# Designing a minibinder for SecB

The target is preprotein translocase subunit SecB from Pseudomonas.

Target sequence: MKINIIDSRVTELYFSPSKIDGSTEEMNESLKGSATFKARVEFSEKNFFVVFALTLHLDEEVVIKLGYKSRFETDNEIDEEFKSSNFPYVNAPAIAYPFLRAFVANITLSSGYAPVMLPSVNFVAMKDKVMAESGR

Starting binder sequence: MEFEAPDELTWEQILELQAFIDYQVMRAQFRAAGYSDEAIERLLRAYREQIESGKYYFDPETGRIVPRRTLQ

The two are predicted to dock like this:
Amino acid sequence: MKINIIDSRVTELYFSPSKIDGSTEEMNESLKGSATFKARVEFSEKNFFVVFALTLHLDEEVVIKLGYKSRFETDNEIDEEFKSSNFPYVNAPAIAYPFLRAFVANITLSSGYAPVMLPSVNFVAMKDKVMAESGR
Amino acid sequence: MEFEAPDELTWEQILELQAFIDYQVMRAQFRAAGYSDEAIERLLRAYREQIESGKYYFDPETGRIVPRRTLQ
């Protein structure tokens, strides 16, 4: 089966000062708590989509919330064998992630901040979470 | 970009694939934004060094940034 990444689209972008719920230096300066990341997959005939959701805190009062959807196209209809394989939950997220990473680096740099380079994701280890988020 | 689906990939193979795509995508996007080739190469080098130093990663269980386990 041949698979192409076709395009990626921002589905949600919030980039604004956010004084979240009495947020403090503690929430914003901890790199451990500075971002959250989720991934899931949607299927439709000869297309499937890797959908990322990212929340990123840049400093004590700035947040980015980003939905980012990458479209993959197959040369054959997607069946249960494919939906049960590793490709949509491991390989495809790994292929799509660099596009998200580049977008984040671009918008942070272009918005007057130091560019943010998102850390690595072990999609092999994340497979079960991605499947669960995809209803599988 | 076109891919063929191998049955399974190891973590090392995933990292190699991501590094290849990172270079292609980031170079193209920064060039389109008007950065010089020299500036792009500096950004890509700094990016690669940051990732390979490995201080932080997204935890697969929680999806939050955590420091890399020391290894000792």

Every structure and change in binding described here is a prediction, not a measurement.

## The first helix and its surroundings

Is the binder substitution Q18Y predicted to improve binding, or is it a liability?

It's a liability. Q18, in the binder's first helix, lies against target A94 and P98 and hydrogen bonds to the backbone of A94. With tyrosine, the binder has no reliable modelled position. A bulky ring probably cannot reproduce glutamine's fit so close to the target helix.

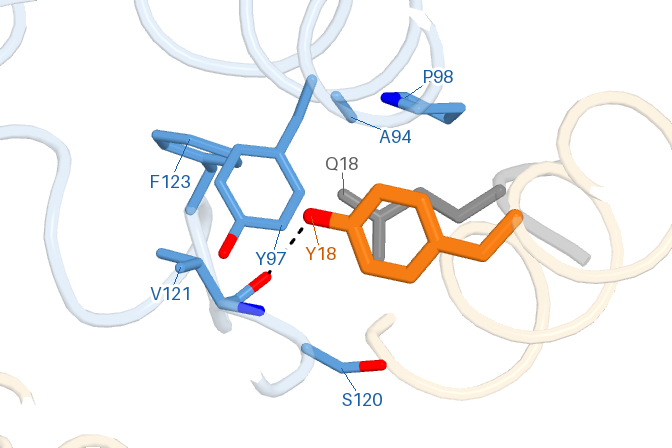
Q18Y near target A94, P98 and V121, with the old side chain gray, the new one orange and target residues blue. Here and below, any dashes link polar atoms that lie close in one sampled model; the text goes by what most predictions agree on, which may be fewer bonds.

Does D7N+M26S weaken or strengthen the binder's predicted grip?

It weakens it, leaving the binding arrangement uncertain. Binder loop residue D7 only grazes target N86, whereas M26, in the first helix, rests against target A102 and M117. A small, polar serine plausibly leaves that greasy patch uncovered, though the lost charge at position 7 may also matter.

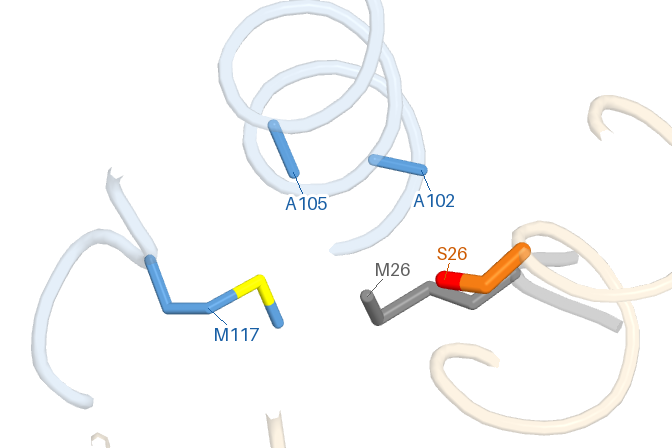
M26S with target A102, A105 and M117.

How does predicted affinity change with E4D+V25A?

It falls, and the binder cannot be placed reliably. E4, on its first strand, brushes target M1, K2 and F87, while V25, in its first helix, meets target F99. Aspartate keeps the charge, so alanine's shorter reach toward F99 is the likelier cause, but neither substitution is tested alone.

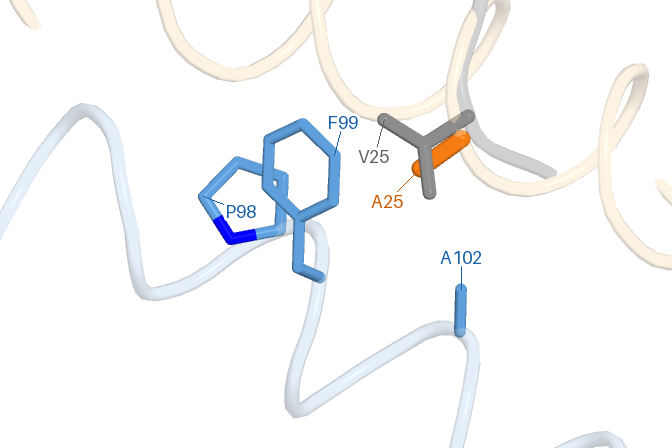
V25A with target P98, F99 and A102.

Should L17M+I21A+I51M help or hinder predicted binding?

It hinders, and no dependable complex emerges. In the binder's first helix, L17 touches target I95, and I21 covers I95, P98 and F99. I51, in the second helix, only skims target R101 and the L118–S120 loop. Alanine could leave a hollow over the hydrophobic target helix, although either flexible methionine may share the blame.

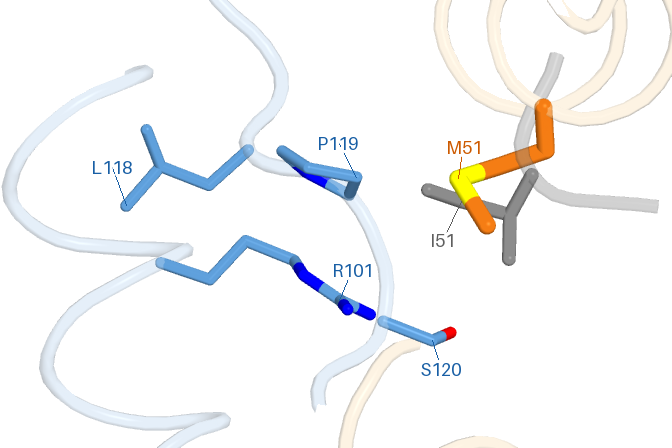
I51M with target R101, L118, P119 and S120.

Would the modelled grip be weaker or stronger with M26L+R64H?

Neither; it is essentially unchanged, and the starting sequence remains the best design so far. Binder L26 keeps methionine's contact with target A102 but not with M117. On the third strand, H64 touches target T36 just as arginine does. Elsewhere, binder E8 gains a hydrogen bond to target N86, which may offset the small loss.

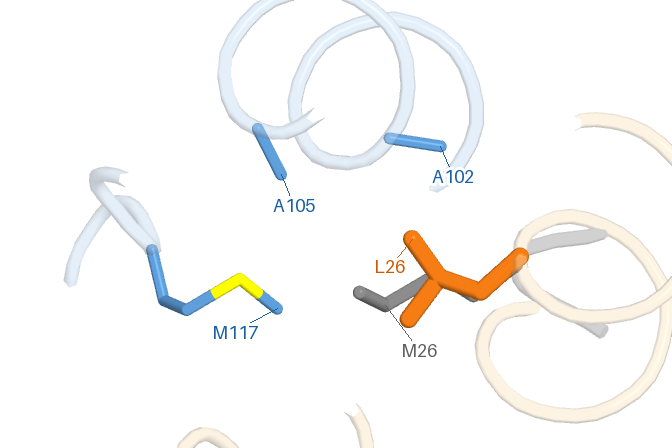
M26L with target A102, A105 and M117.

What happens to predicted affinity with L17F+Y35R?

It falls, with no trustworthy placement of the binder. Its L17 sits against target I95, and its loop residue Y35 against target L109. Phenylalanine may crowd the first site, while arginine brings a charge to a nonpolar partner at the second. Either could explain the result.

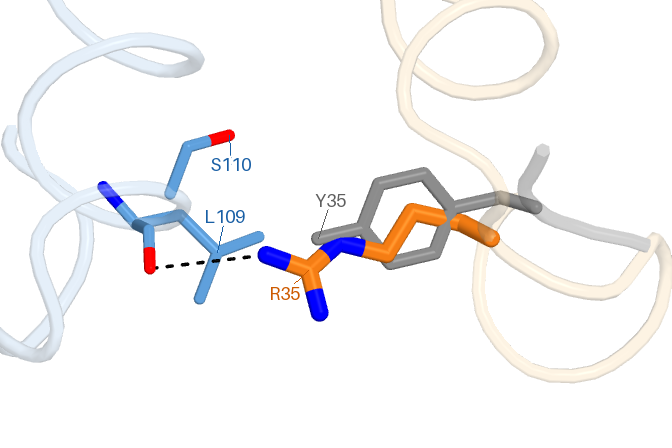
Y35R with target L109 and S110.

Is V25Y+E61W an asset or a liability for predicted binding?

It's a liability, and the complex becomes uncertain. Tyrosine is much larger than binder V25 and may not fit against target F99. Binder loop residue E61 hardly reaches target K129, but tryptophan removes any charge attraction there. Both shrinking and enlarging V25 accompany losses, suggesting a size preference, though each comes with a second substitution.

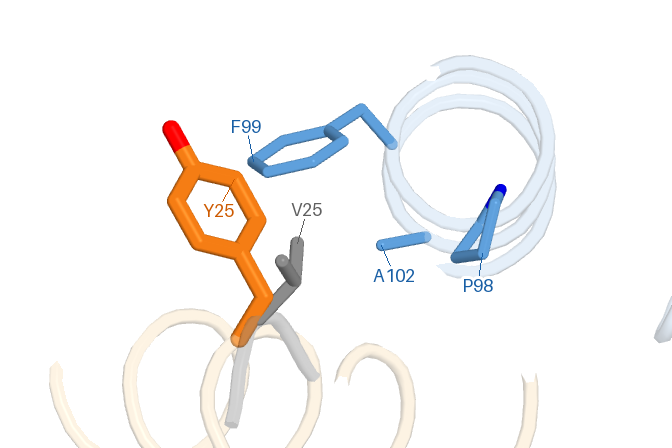
V25Y with target P98, F99 and A102.

## The strands and the helix beside them

Does M26F+F58M loosen or tighten the predicted grip?

It tightens it, and this becomes the best design so far. Binder F26 retains target A102 and M117, and nearby Q29 now touches A102, although D22 sits less closely against target R101. On the binder's second strand, M58 keeps target F37, V121 and the backbone hydrogen bond with S120, but gives up phenylalanine's contacts with A35, T36, L118 and P119.

A ring may cover the A102 patch better, or flexible methionine may ease the strand's fit. The contacts do not settle which.

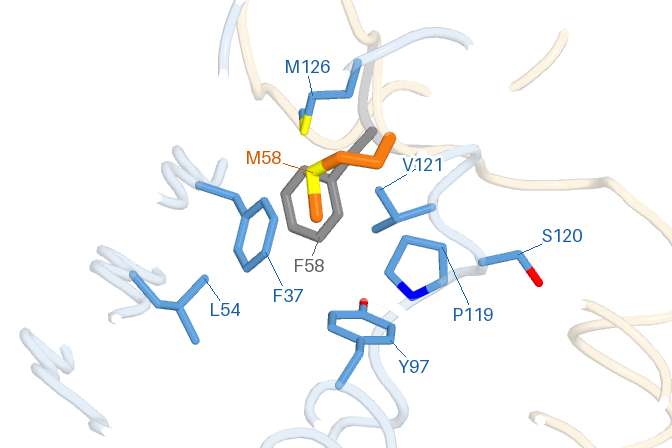
F58M with target F37, P119, S120 and V121.

Which way does W11K move predicted affinity?

It falls. W11, near the start of the binder's first helix, spreads across target V121, N122 and V124, while lysine reaches only N122. Binder Q18 also shifts from target A94 and P98 toward V121 and F123, and I21 loses target F99. Lysine seems to give up nonpolar contact without adding a bond of its own.

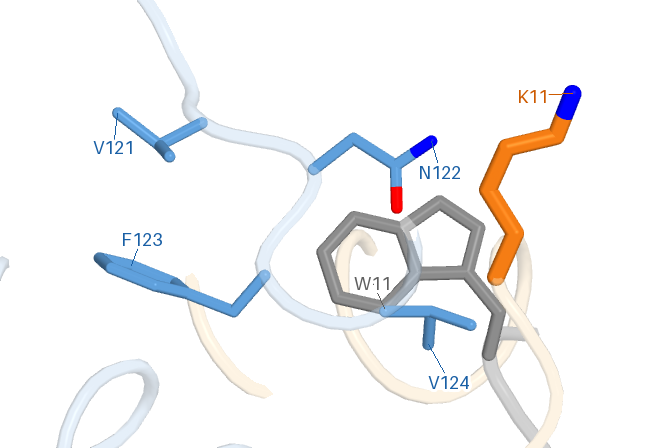
W11K with target V121, N122, F123 and V124.

Is M58V expected to improve binding or impair it?

Neither; it's neutral, so M58 stays. Valine still touches target F37 and V121, but the backbone hydrogen bond with S120 disappears. Binder Q50 and Y56 pick up contacts with target M117 and K32, respectively, perhaps compensating. A smaller hydrophobic side chain appears sufficient here.

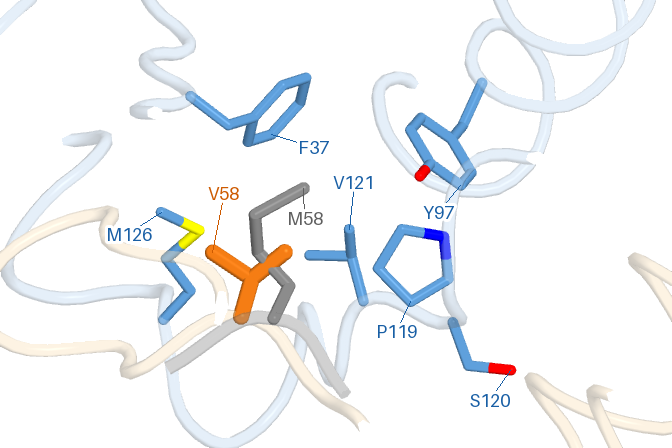
M58V with target F37, S120 and V121.

Is the computed grip weaker or stronger with F3M+E4V+Q29I?

It is far weaker, and the binder has no dependable position. Its F3 pairs backbone to backbone with target I3 and lays its ring against I95. E4 makes only glancing contacts, while Q29, in the first helix, touches target A102. Losing the ring could loosen the strand, and isoleucine cannot form glutamine's side-chain hydrogen bonds, but the three effects cannot be separated.

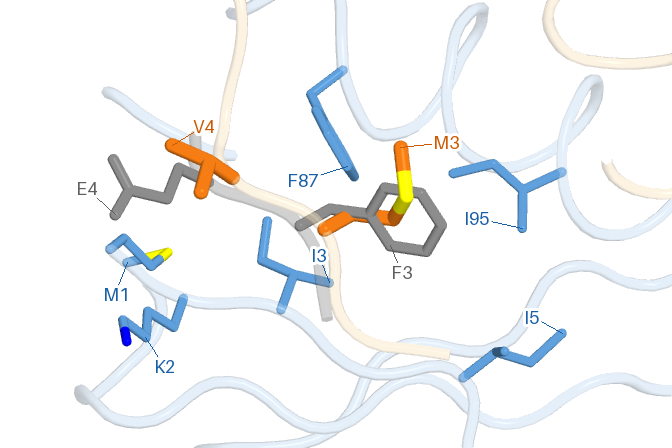
F3M+E4V with target M1, K2, I3, F87 and I95.

How does predicted affinity respond to F26M+I65V?

It falls. Binder M26 touches target R101 and A102 in place of A102 and M117, and Q29 loses A102. New contacts of binder D22 with target R101 and binder L43 with target P115 do not make up the difference. On the third strand, V65 retains isoleucine's contacts with target A35 and P119, including the backbone bond to A35. This hints that phenylalanine at 26 is useful, although the shorter valine could also cost something.

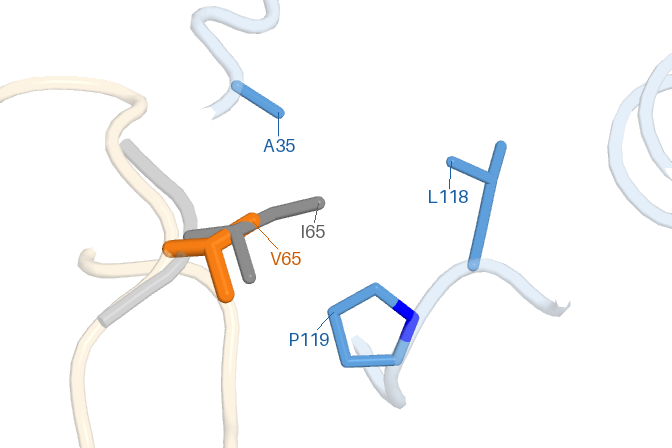
I65V with target A35, L118 and P119.

## The two helices and the target loop around M117

Does Q50F improve predicted binding, or detract from it?

It improves it, and F50 joins the best design so far. In the binder's second helix, Q50 hydrogen bonds to the backbone of target M117. Phenylalanine instead lies across M117, L118 and P119, while binder F26 loses M117. As the only substitution, Q50F earns the credit: covering this hydrophobic loop is apparently worth more than the polar bond.

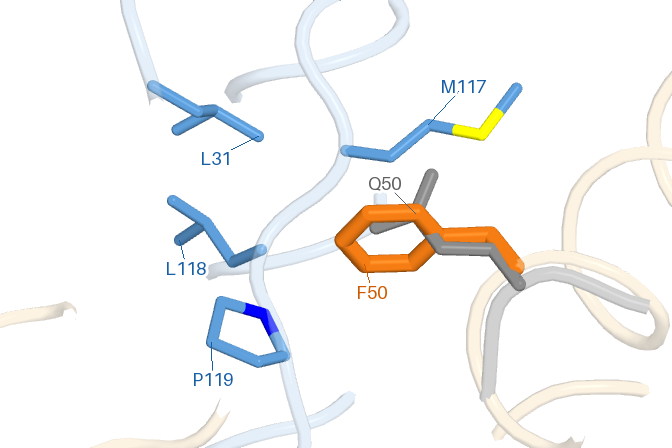
Q50F with target L31, M117, L118 and P119.

Will F30N+I51T weaken or strengthen the modelled grip?

It weakens it greatly, leaving no credible binding arrangement. F30, in the binder's first helix, rests on target A105 and N106, and binder I51 now touches target P119. Both become smaller and polar, which probably strips nonpolar cover from the interface. How much each contributes is unknown.

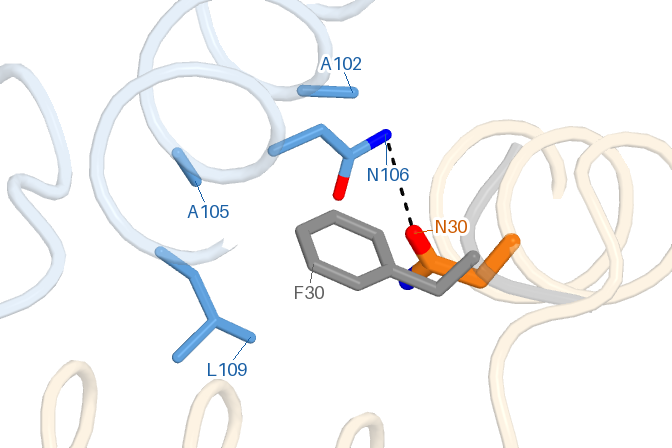
F30N with target A102, A105, N106 and L109.

What change in predicted affinity follows L43V+Y47N?

It rises sharply, and both second-helix substitutions enter the best design so far. Binder position 43 stays marginal, brushing target L109 and M117 in place of P115 and M117. Y47 lies against target R101 and M117 and hydrogen bonds to R101 and the L118 backbone; asparagine keeps only the M117 contact. Meanwhile, binder Y35 gains a hydrogen bond to the backbone of target S110, I51 moves from target P119 to R101, and Q18 eases away from A94.

These contacts do not explain so large a gain. Smaller side chains may let the helices settle better, but neither substitution can be credited alone.

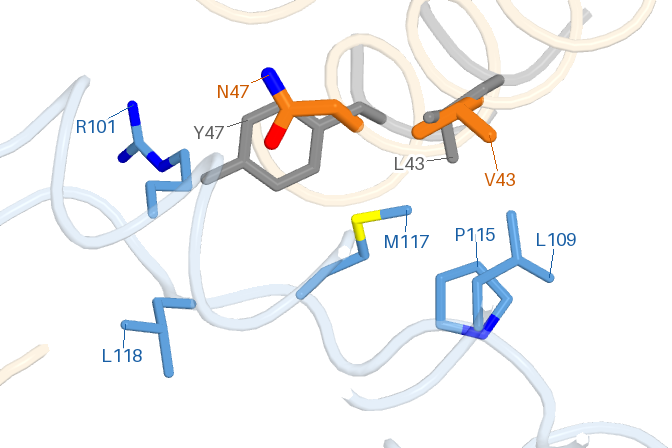
L43V+Y47N with target R101, L109, P115, M117 and L118.

Is W11E+I21L+A46M predicted to be a help or a liability?

It helps, and all three are kept. Binder E11 gives up tryptophan's contacts with target S120 and V121, but hydrogen bonds to N122 and touches V124. L21 retains target I95 and P98 while losing F99. In the second helix, A46 scarcely reaches target M117, whereas the longer M46 meets P115.

Binder I14 gains target V90 and V124, and Q18 touches A94 again but loses its hydrogen bond there. Binder M1 loses its backbone bond with target I5, and L9 its contact with N91. Unlike lysine, glutamate may repay the loss of tryptophan by bonding to N122, though its companions could account for the gain.

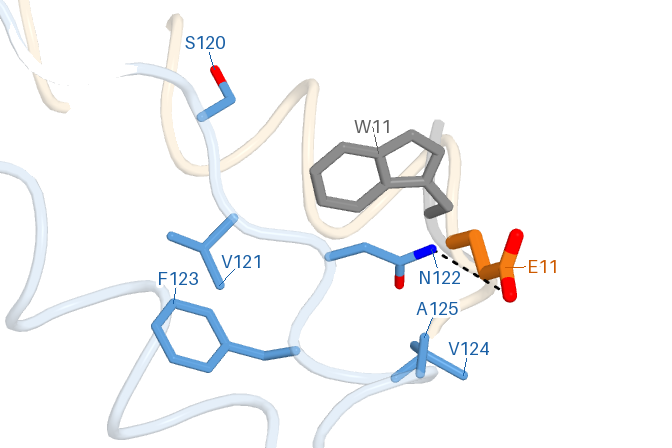
W11E with target S120, V121, N122 and V124.

## What SecB asks of a binder

The best design overall carries W11E+I21L+M26F+L43V+A46M+Y47N+Q50F+F58M. Its predicted binding is far better than that of the starting design, and its interface is modelled with confidence.

Final binder sequence: MEFEAPDELTEEQILELQAFLDYQVFRAQFRAAGYSDEAIERVLRMNREFIESGKYYMDPETGRIVPRRTLQ

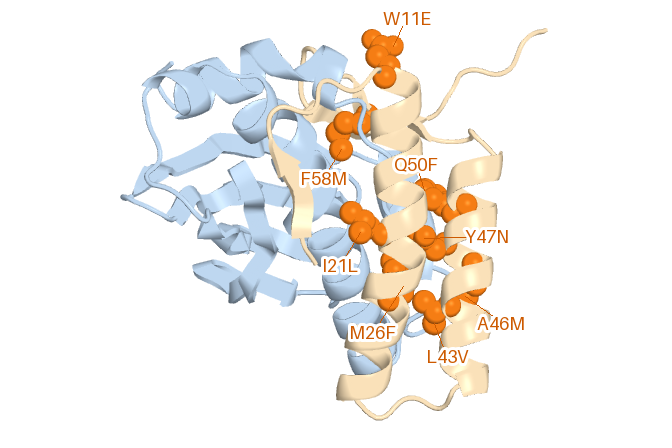
The whole final complex, with the target pale blue, the binder pale orange and side chains that differ from the start as orange spheres.

The predictions favor hydrophobic cover along the target's I95–L109 stretch: medium aliphatic side chains at binder positions 21 and 25, and aromatic ones at 26, 30 and 35. The clearest single gain is phenylalanine at 50, over target M117–P119. Methionine at 46 and smaller residues at 43 and 47 are favored only as parts of combinations.

On either side, binder F3 pairs its backbone with target I3, and binder G63 and I65 pair with target F37 and A35. Position 58 accepts methionine or valine against target F37 and V121. Polar contacts come from binder E11 to target N122, Q18 to the V121 backbone, and Q29 to the F99 and F103 backbone, with salt bridges from E2 to target K2 and D22 to target R101.

The predictions argue directly against tyrosine at 18 and lysine at 11. With less certainty, because other substitutions accompany them, they also disfavor alanine at 21 or 25, tyrosine at 25, small polar residues at 26 or 30, arginine at 35, and removing the ring at 3.